User: How does this minibinder sit on its target, a DUF6794 domain-containing protein from Methylococcaceae?

Target: MTKNWTDLFQQHAKPPESLDEAIERLMSILDDEQKTAIAAMREEDLIDLHFGLGMAIRNAFGLHDPNSKLLASCNCIHPDDASRAIINKLWSRLKYDG

Starting design: SPLVVLFDLFLEIFESLPPVTPETIREMERAREQMRISFERYYRRIPPSDEAARERLAEEYEERSEKMEALVEELEERARQ

Modelled complex:
Amino acid sequence: MTKNWTDLFQQHAKPPESLDEAIERLMSILDDEQKTAIAAMREEDLIDLHFGLGMAIRNAFGLHDPNSKLLASCNCIHPDDASRAIINKLWSRLKYDG
Amino acid sequence: SPLVVLFDLFLEIFESLPPVTPETIREMERAREQMRISFERYYRRIPPSDEAARERLAEEYEERSEKMEALVEELEERARQ
Repeated sequence: MTKNWTDLFQQHAKPPESLDEAIERLMSILDDEQKTAIAAMREEDLIDLHFGLGMAIRNAFGLHDPNSKLLASCNCIHPDDASRAIINKLWSRLKYDG
Repeated sequence: SPLVVLFDLFLEIFESLPPVTPETIREMERAREQMRISFERYYRRIPPSDEAARERLAEEYEERSEKMEALVEELEERARQ
């Protein structure tokens, strides 16, 4: 049900410190139907994810902290740019790795 | 439709949020507007001759839009307490 997102938001685990680690966490949370739907998206439509999934990434992965190692790993200063990079990488991983 | 799965993902995420702030409410309202924009884009991609597919998408969108609106109202009420 929604247990995976609750665990993500309410766990006291440290946020991922690299882009690859962030992708692995998202892969463990998303179910097969969700992965299939994201993989089927056109690149131009990925903005649709910004306000839902992107918001979850920004908040749960601590991207509002300017000292975030994940921000640095994404080569980003702004949380919006980092979440976009993470979503694009996730989409690419799902689209081409099957 | 992949859009319906994405709408359900949004609902999952917002139902799981910790106690909300006014900023969280504004983000949810922006997500509702994006749902409408996304719905219109996908609706236009369905051929007009496929009335059943168009009607089905509209019904699925309306159902989820109503659920999101109700969730926002519930969270606003809890924020006042």

Model: The binder's first helix lays V5, L6, L9, F10 and I13 across a largely nonpolar target surface that includes W5, A37, L49 and G52. Its second helix covers the target's F51 and brings S38, R41 and R45 to an acidic patch, E44, D45 and D48. All structures and binding effects here are computed, not measured.

User: What does S38G do to the binder?

Model: S38 hydrogen-bonds to the target's D48. The mutation is predicted to be neutral, so the starting design remains the current lead. Glycine hardly reaches D48, suggesting that this bond is dispensable.

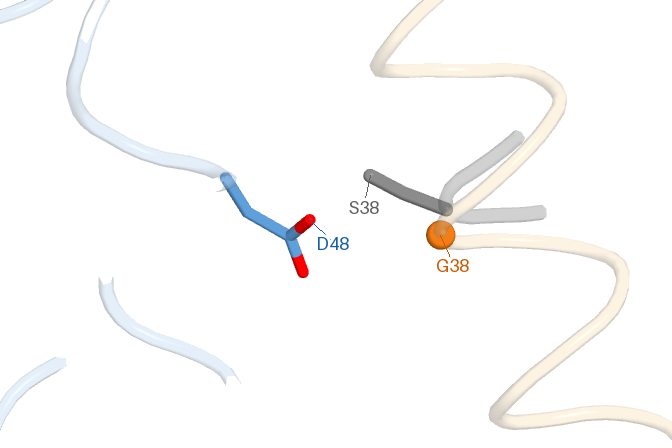
S38G beside the target's D48, with the old side chain gray, the new one orange and target residues blue. Dashes in these pictures mark polar contacts in a single prediction; the discussion ignores those that don't recur across predictions.

User: And R41Y?

Model: R41 forms salt bridges with the target's D45 and D48. Replacing it is predicted to destabilize the complex greatly. Tyrosine hydrogen-bonds to the target's R42 instead, probably a poor trade for charge pairing.

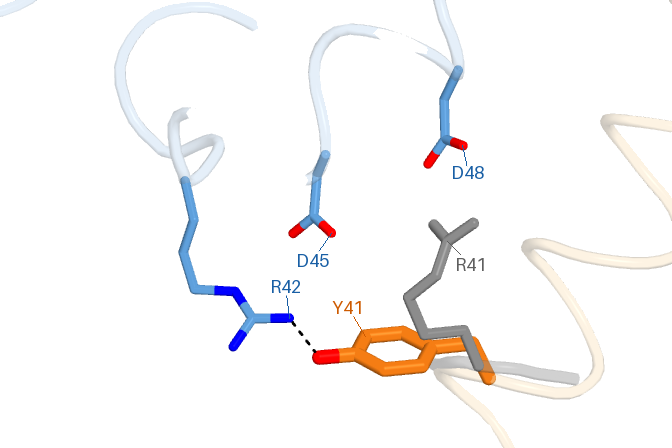
R41Y with the target's R42, D45 and D48.

User: What about L9Y+R30D?

Model: L9 rests on the target's W5 and L30, and R30 on its F51. The pair scores far below the current lead. No reliable pose emerges, so contacts cannot explain the drop.

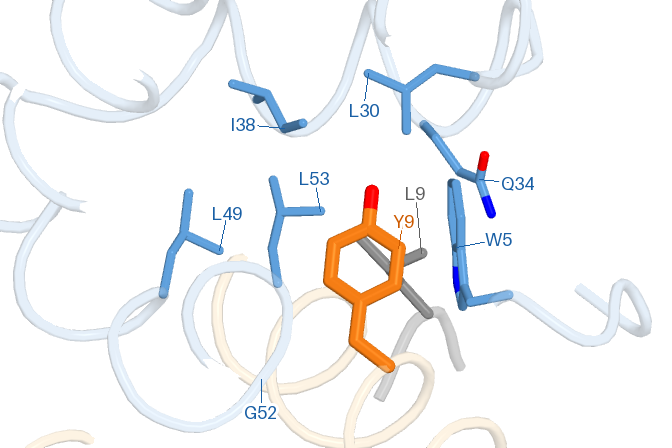
L9Y near the target's W5, L30 and L53.

User: How does E12Q+I13V fare?

Model: E12 touches the target's T2 and hydrogen-bonds to its W5 and Q34; I13 nestles among its W5, F9, L53 and A56. This step is predicted to be deleterious. Glutamine keeps the Q34 bond but loses W5, while valine gains G52 but loses F9 and L53. Either loss could be responsible.

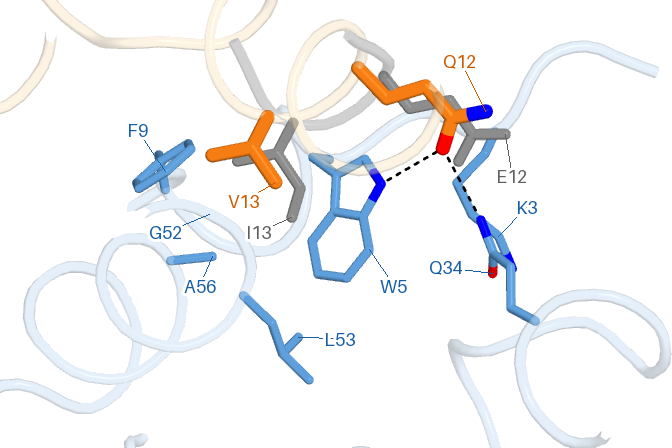
E12Q+I13V among the target's W5, F9, Q34 and A56.

User: And L9Q+Y42S?

Model: L9 lies against the target's W5 and L30, while Y42 grazes its D45 and D48. The pair is expected to reduce affinity sharply. Glutamine only skims leucine's former partners, and serine makes no lasting contact. Lost nonpolar packing is a plausible cause, though neither mutation is isolated.

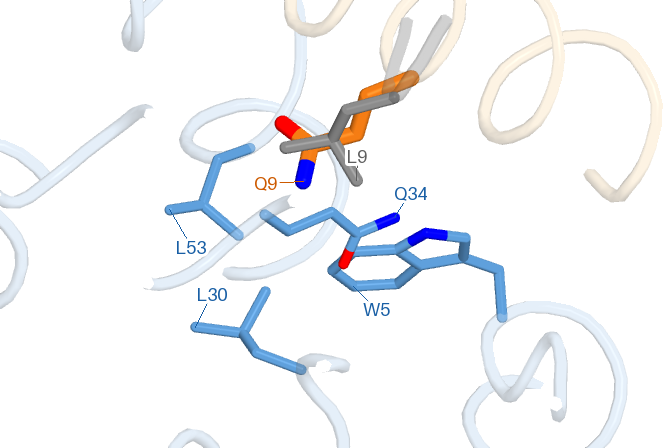
L9Q with the target's W5, L30, Q34 and L53.

User: What happens with L6F+R45K?

Model: L6 contacts the target's M41 and L49; R45 pairs with its E44 and D45, close to its R42. The combination is predicted to be highly damaging. The binder cannot be placed with confidence, leaving the cause unknown.

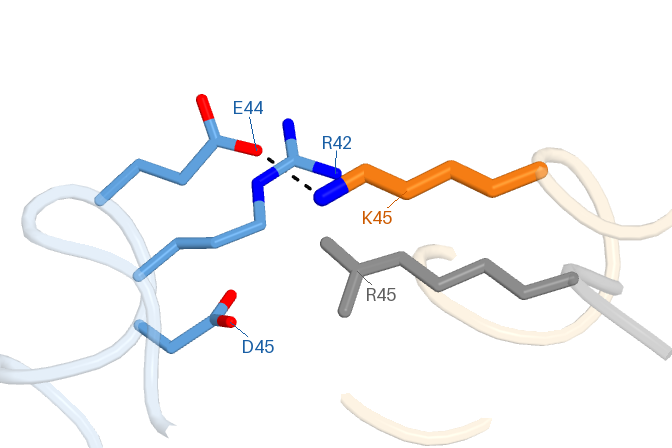
R45K beside the target's R42, E44 and D45.

User: And R45Y alone?

Model: This replaces the same arginine, which lies near both those acids and the target's positive R42. It scores below the current lead. Tyrosine leans on R42 and hydrogen-bonds to it, but the lost salt bridges apparently outweigh any relief from repulsion.

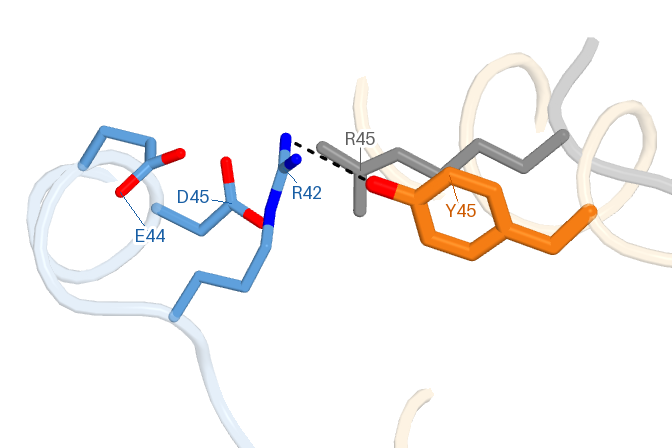
R45Y beside the target's R42, E44 and D45.

User: What does I13N do?

Model: I13 sits among the target's W5, F9, L53 and A56. Asparagine is predicted to be strongly deleterious. It only brushes the target's W5 and G52, and contacts earlier in the helix also slip. A small polar group probably cannot fill this hydrophobic site.

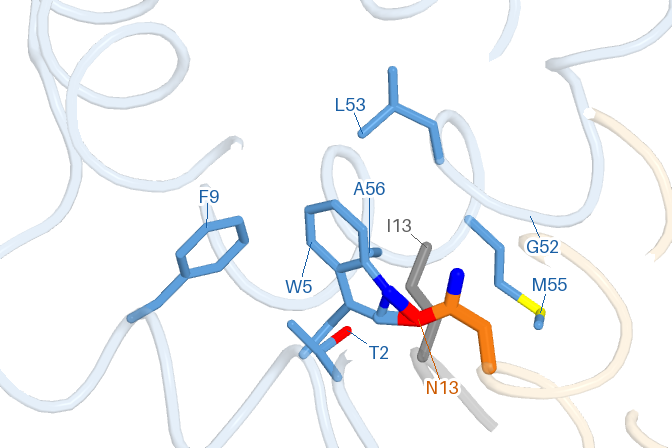
I13N among the target's W5, F9, L53 and A56.

User: How about F10T?

Model: F10 lies on the target's L49 and G52. The mutation is predicted to stabilize the complex, and this design becomes the current lead. Threonine just grazes G52, while the binder's Q34 gains contact with the target's I47. Less bulk may let the helices settle more comfortably.

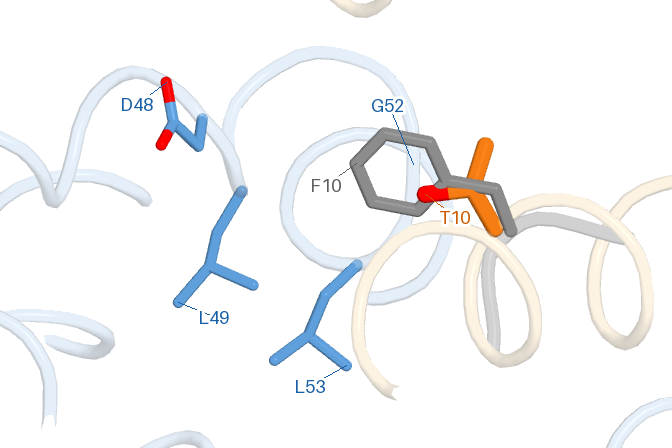
F10T facing the target's D48, L49, G52 and L53.

User: What does L9V+P18V do on that background?

Model: L9 touches the target's W5 and L30, and P18 its F9. The pair is predicted to be tolerated, without gain, and is not kept. V9 meets the target's W5 and Q34, while V18 has no stable partner. A smaller nonpolar residue seems sufficient at position 9.

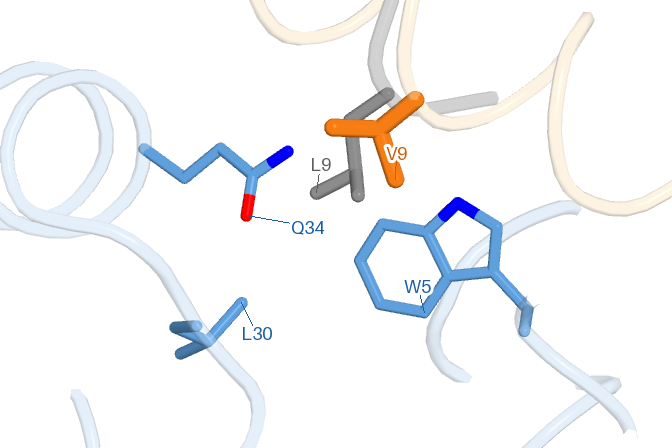
L9V with the target's W5, L30 and Q34.

User: And V5R+S38R?

Model: V5 rests against the target's E33, Q34 and A37, and S38 bonds to its D48. This step scores far below the current lead. The arginines form salt bridges with E33 and D48, but the binder's P2, L9 and E12 each lose an interaction. The long side chains may disturb the first helix's fit.

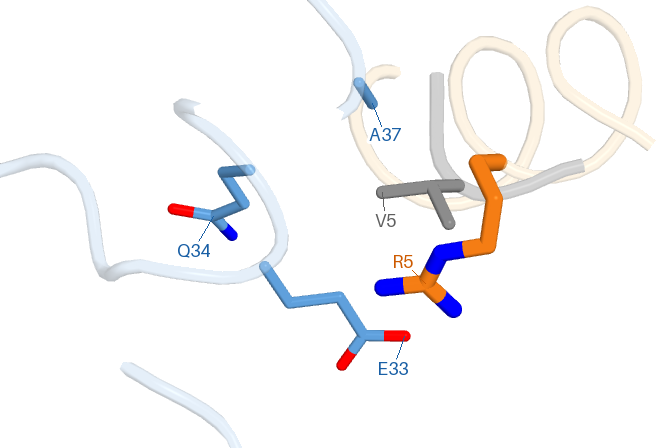
V5R against the target's E33, Q34 and A37.

User: What about A31V+Y42M?

Model: A31 sits on the target's F51, and Y42 skims its D45 and D48. A large reduction in affinity is expected. Valine still touches F51, but the binder's R30 no longer does, and methionine finds no lasting partner. Crowding at F51 or loss of the tyrosine could be to blame.

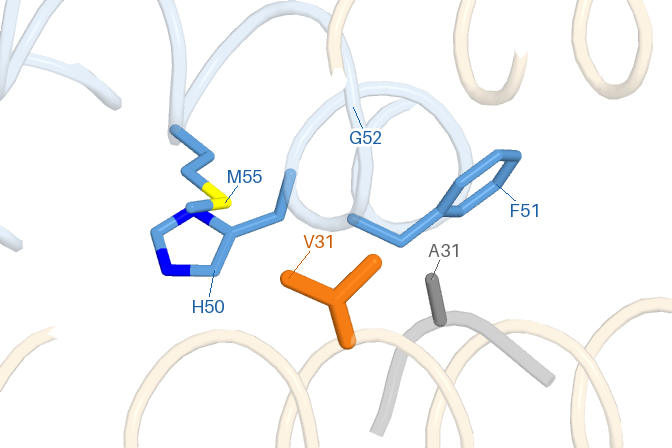
A31V near the target's H50, F51, G52 and M55.

User: And R56Q+E73R?

Model: Both lie on the binder's third helix, without sustained target contact. The step is predicted to be neutral and is not carried forward. The new residues also stay off the interface, which likely explains it.

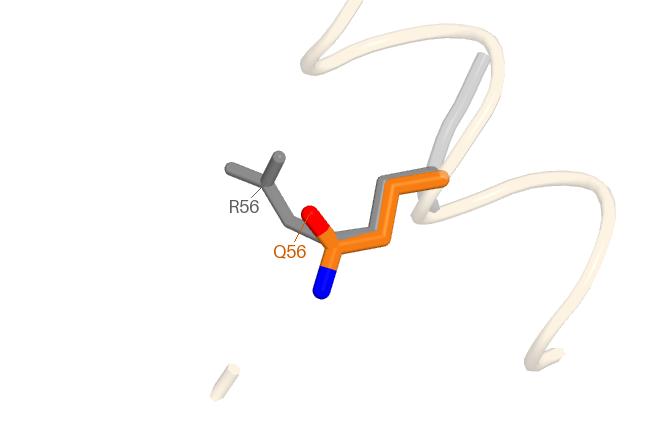
R56Q, with no target residue near enough to draw.

User: How does L6I+R30G fare?

Model: In the current lead, L6 touches the target's A37 and M41, and R30 its F51. The pair is expected to enhance affinity and is kept. Isoleucine contacts the target's M41, D48 and L49; glycine scarcely reaches F51, which the binder's F14 now meets. The binder's Q34 loses its hold on D48. Improved nonpolar fit may explain the gain, but the credit cannot be divided.

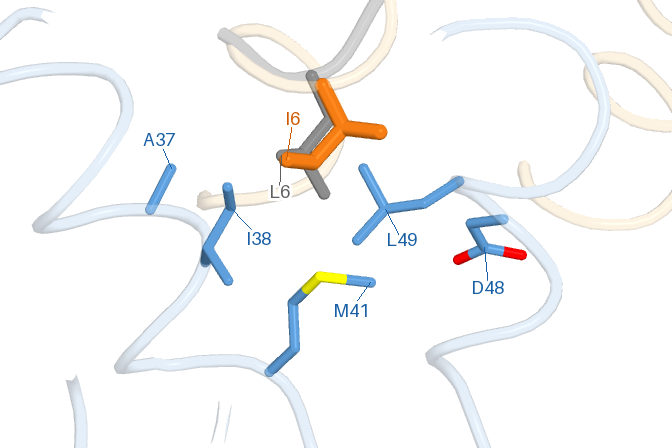
L6I among the target's A37, M41, D48 and L49.

User: What about L3F+M28A?

Model: L3 only brushes the target's D48, and M28 has no persistent target contact. Predicted to be advantageous, both mutations join the current lead. Neither new residue engages the target steadily, so the effect is presumably indirect. Elsewhere, the binder's F7 and Q34 pick up the target's D48, and S16 its W5, although L9 and E12 lose some contacts.

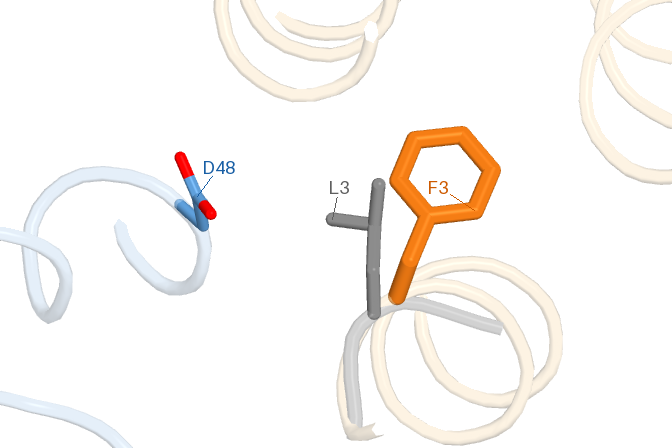
L3F with the target's D48.

User: And F14L?

Model: F14 covers the target's F51 and M55. Leucine scores about level with the current lead, so phenylalanine stays. L14 retains only M55, suggesting that an aromatic ring is optional here.

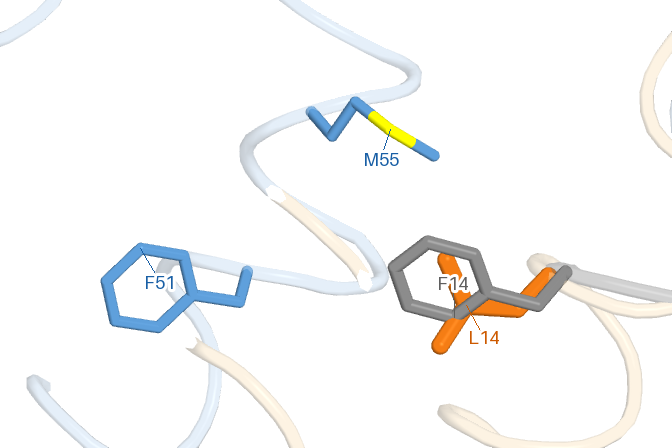
F14L beside the target's F51 and M55.

User: What does S16L+S38K do?

Model: S16 touches the target's W5 and hydrogen-bonds to the backbone of its W5 and T6; S38 bonds to its D48. The pair is predicted to destabilize the complex severely. Leucine keeps the W5 contact without those hydrogen bonds, while lysine forms a salt bridge with D48, which the binder's I6 no longer touches. The missing hydroxyl at 16, the bulk at 38, or both may be responsible.

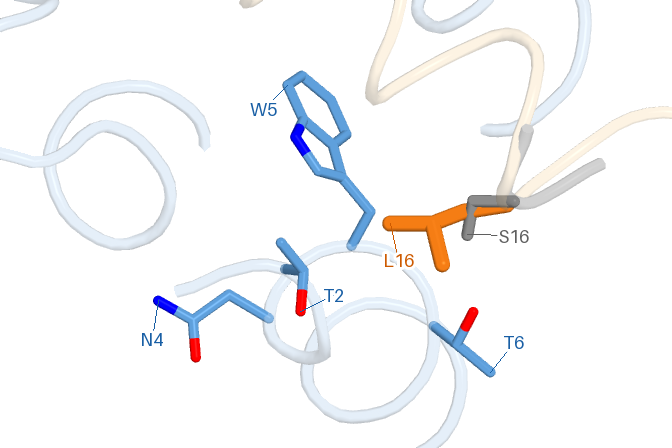
S16L near the target's T2, N4, W5 and T6.

User: Which design comes out best overall?

Model: The one carrying L3F+L6I+F10T+M28A+R30G, which scores far above the start and has a confidently predicted interface.

Final design: SPFVVIFDLTLEIFESLPPVTPETIREAEGAREQMRISFERYYRRIPPSDEAARERLAEEYEERSEKMEALVEELEERARQ

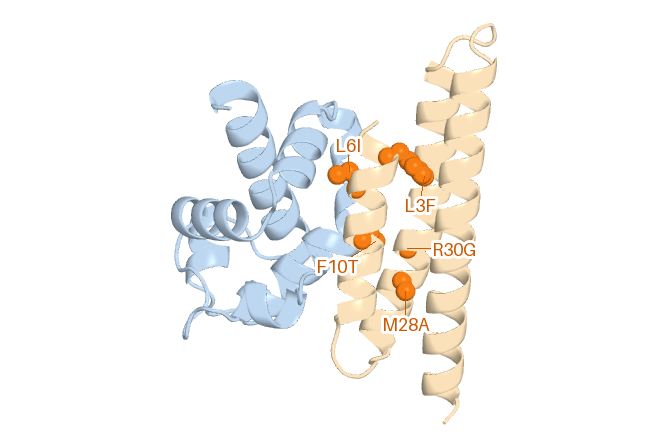
The whole final complex, with the target pale blue, the binder pale orange and side chains that differ from the start as orange spheres.

User: So what does this target want from a binder?

Model: The predictions favor a first helix with well-fitted, mostly nonpolar side chains: isoleucine at 13 against the target's W5, L53 and A56, leucine or valine at 9, and phenylalanine or leucine at 14 over its M55. Opposite the target's G52, they prefer threonine to phenylalanine at 10. On the second helix, they favor arginines at 41 and 45 facing the acidic patch. Isoleucine at 6, serine at 16, glycine at 30 and the apparently indirect F3 and A28 are supported only by paired mutations.

They disfavor asparagine at 13 and tyrosine in place of either arginine. Less certainly, they argue against polar or aromatic residues at 9 and extra bulk at 5, 6, 31 or 38. New salt bridges from long residues at 38 come with large predicted losses in both pairs, so added charge pairing appears no substitute for fit.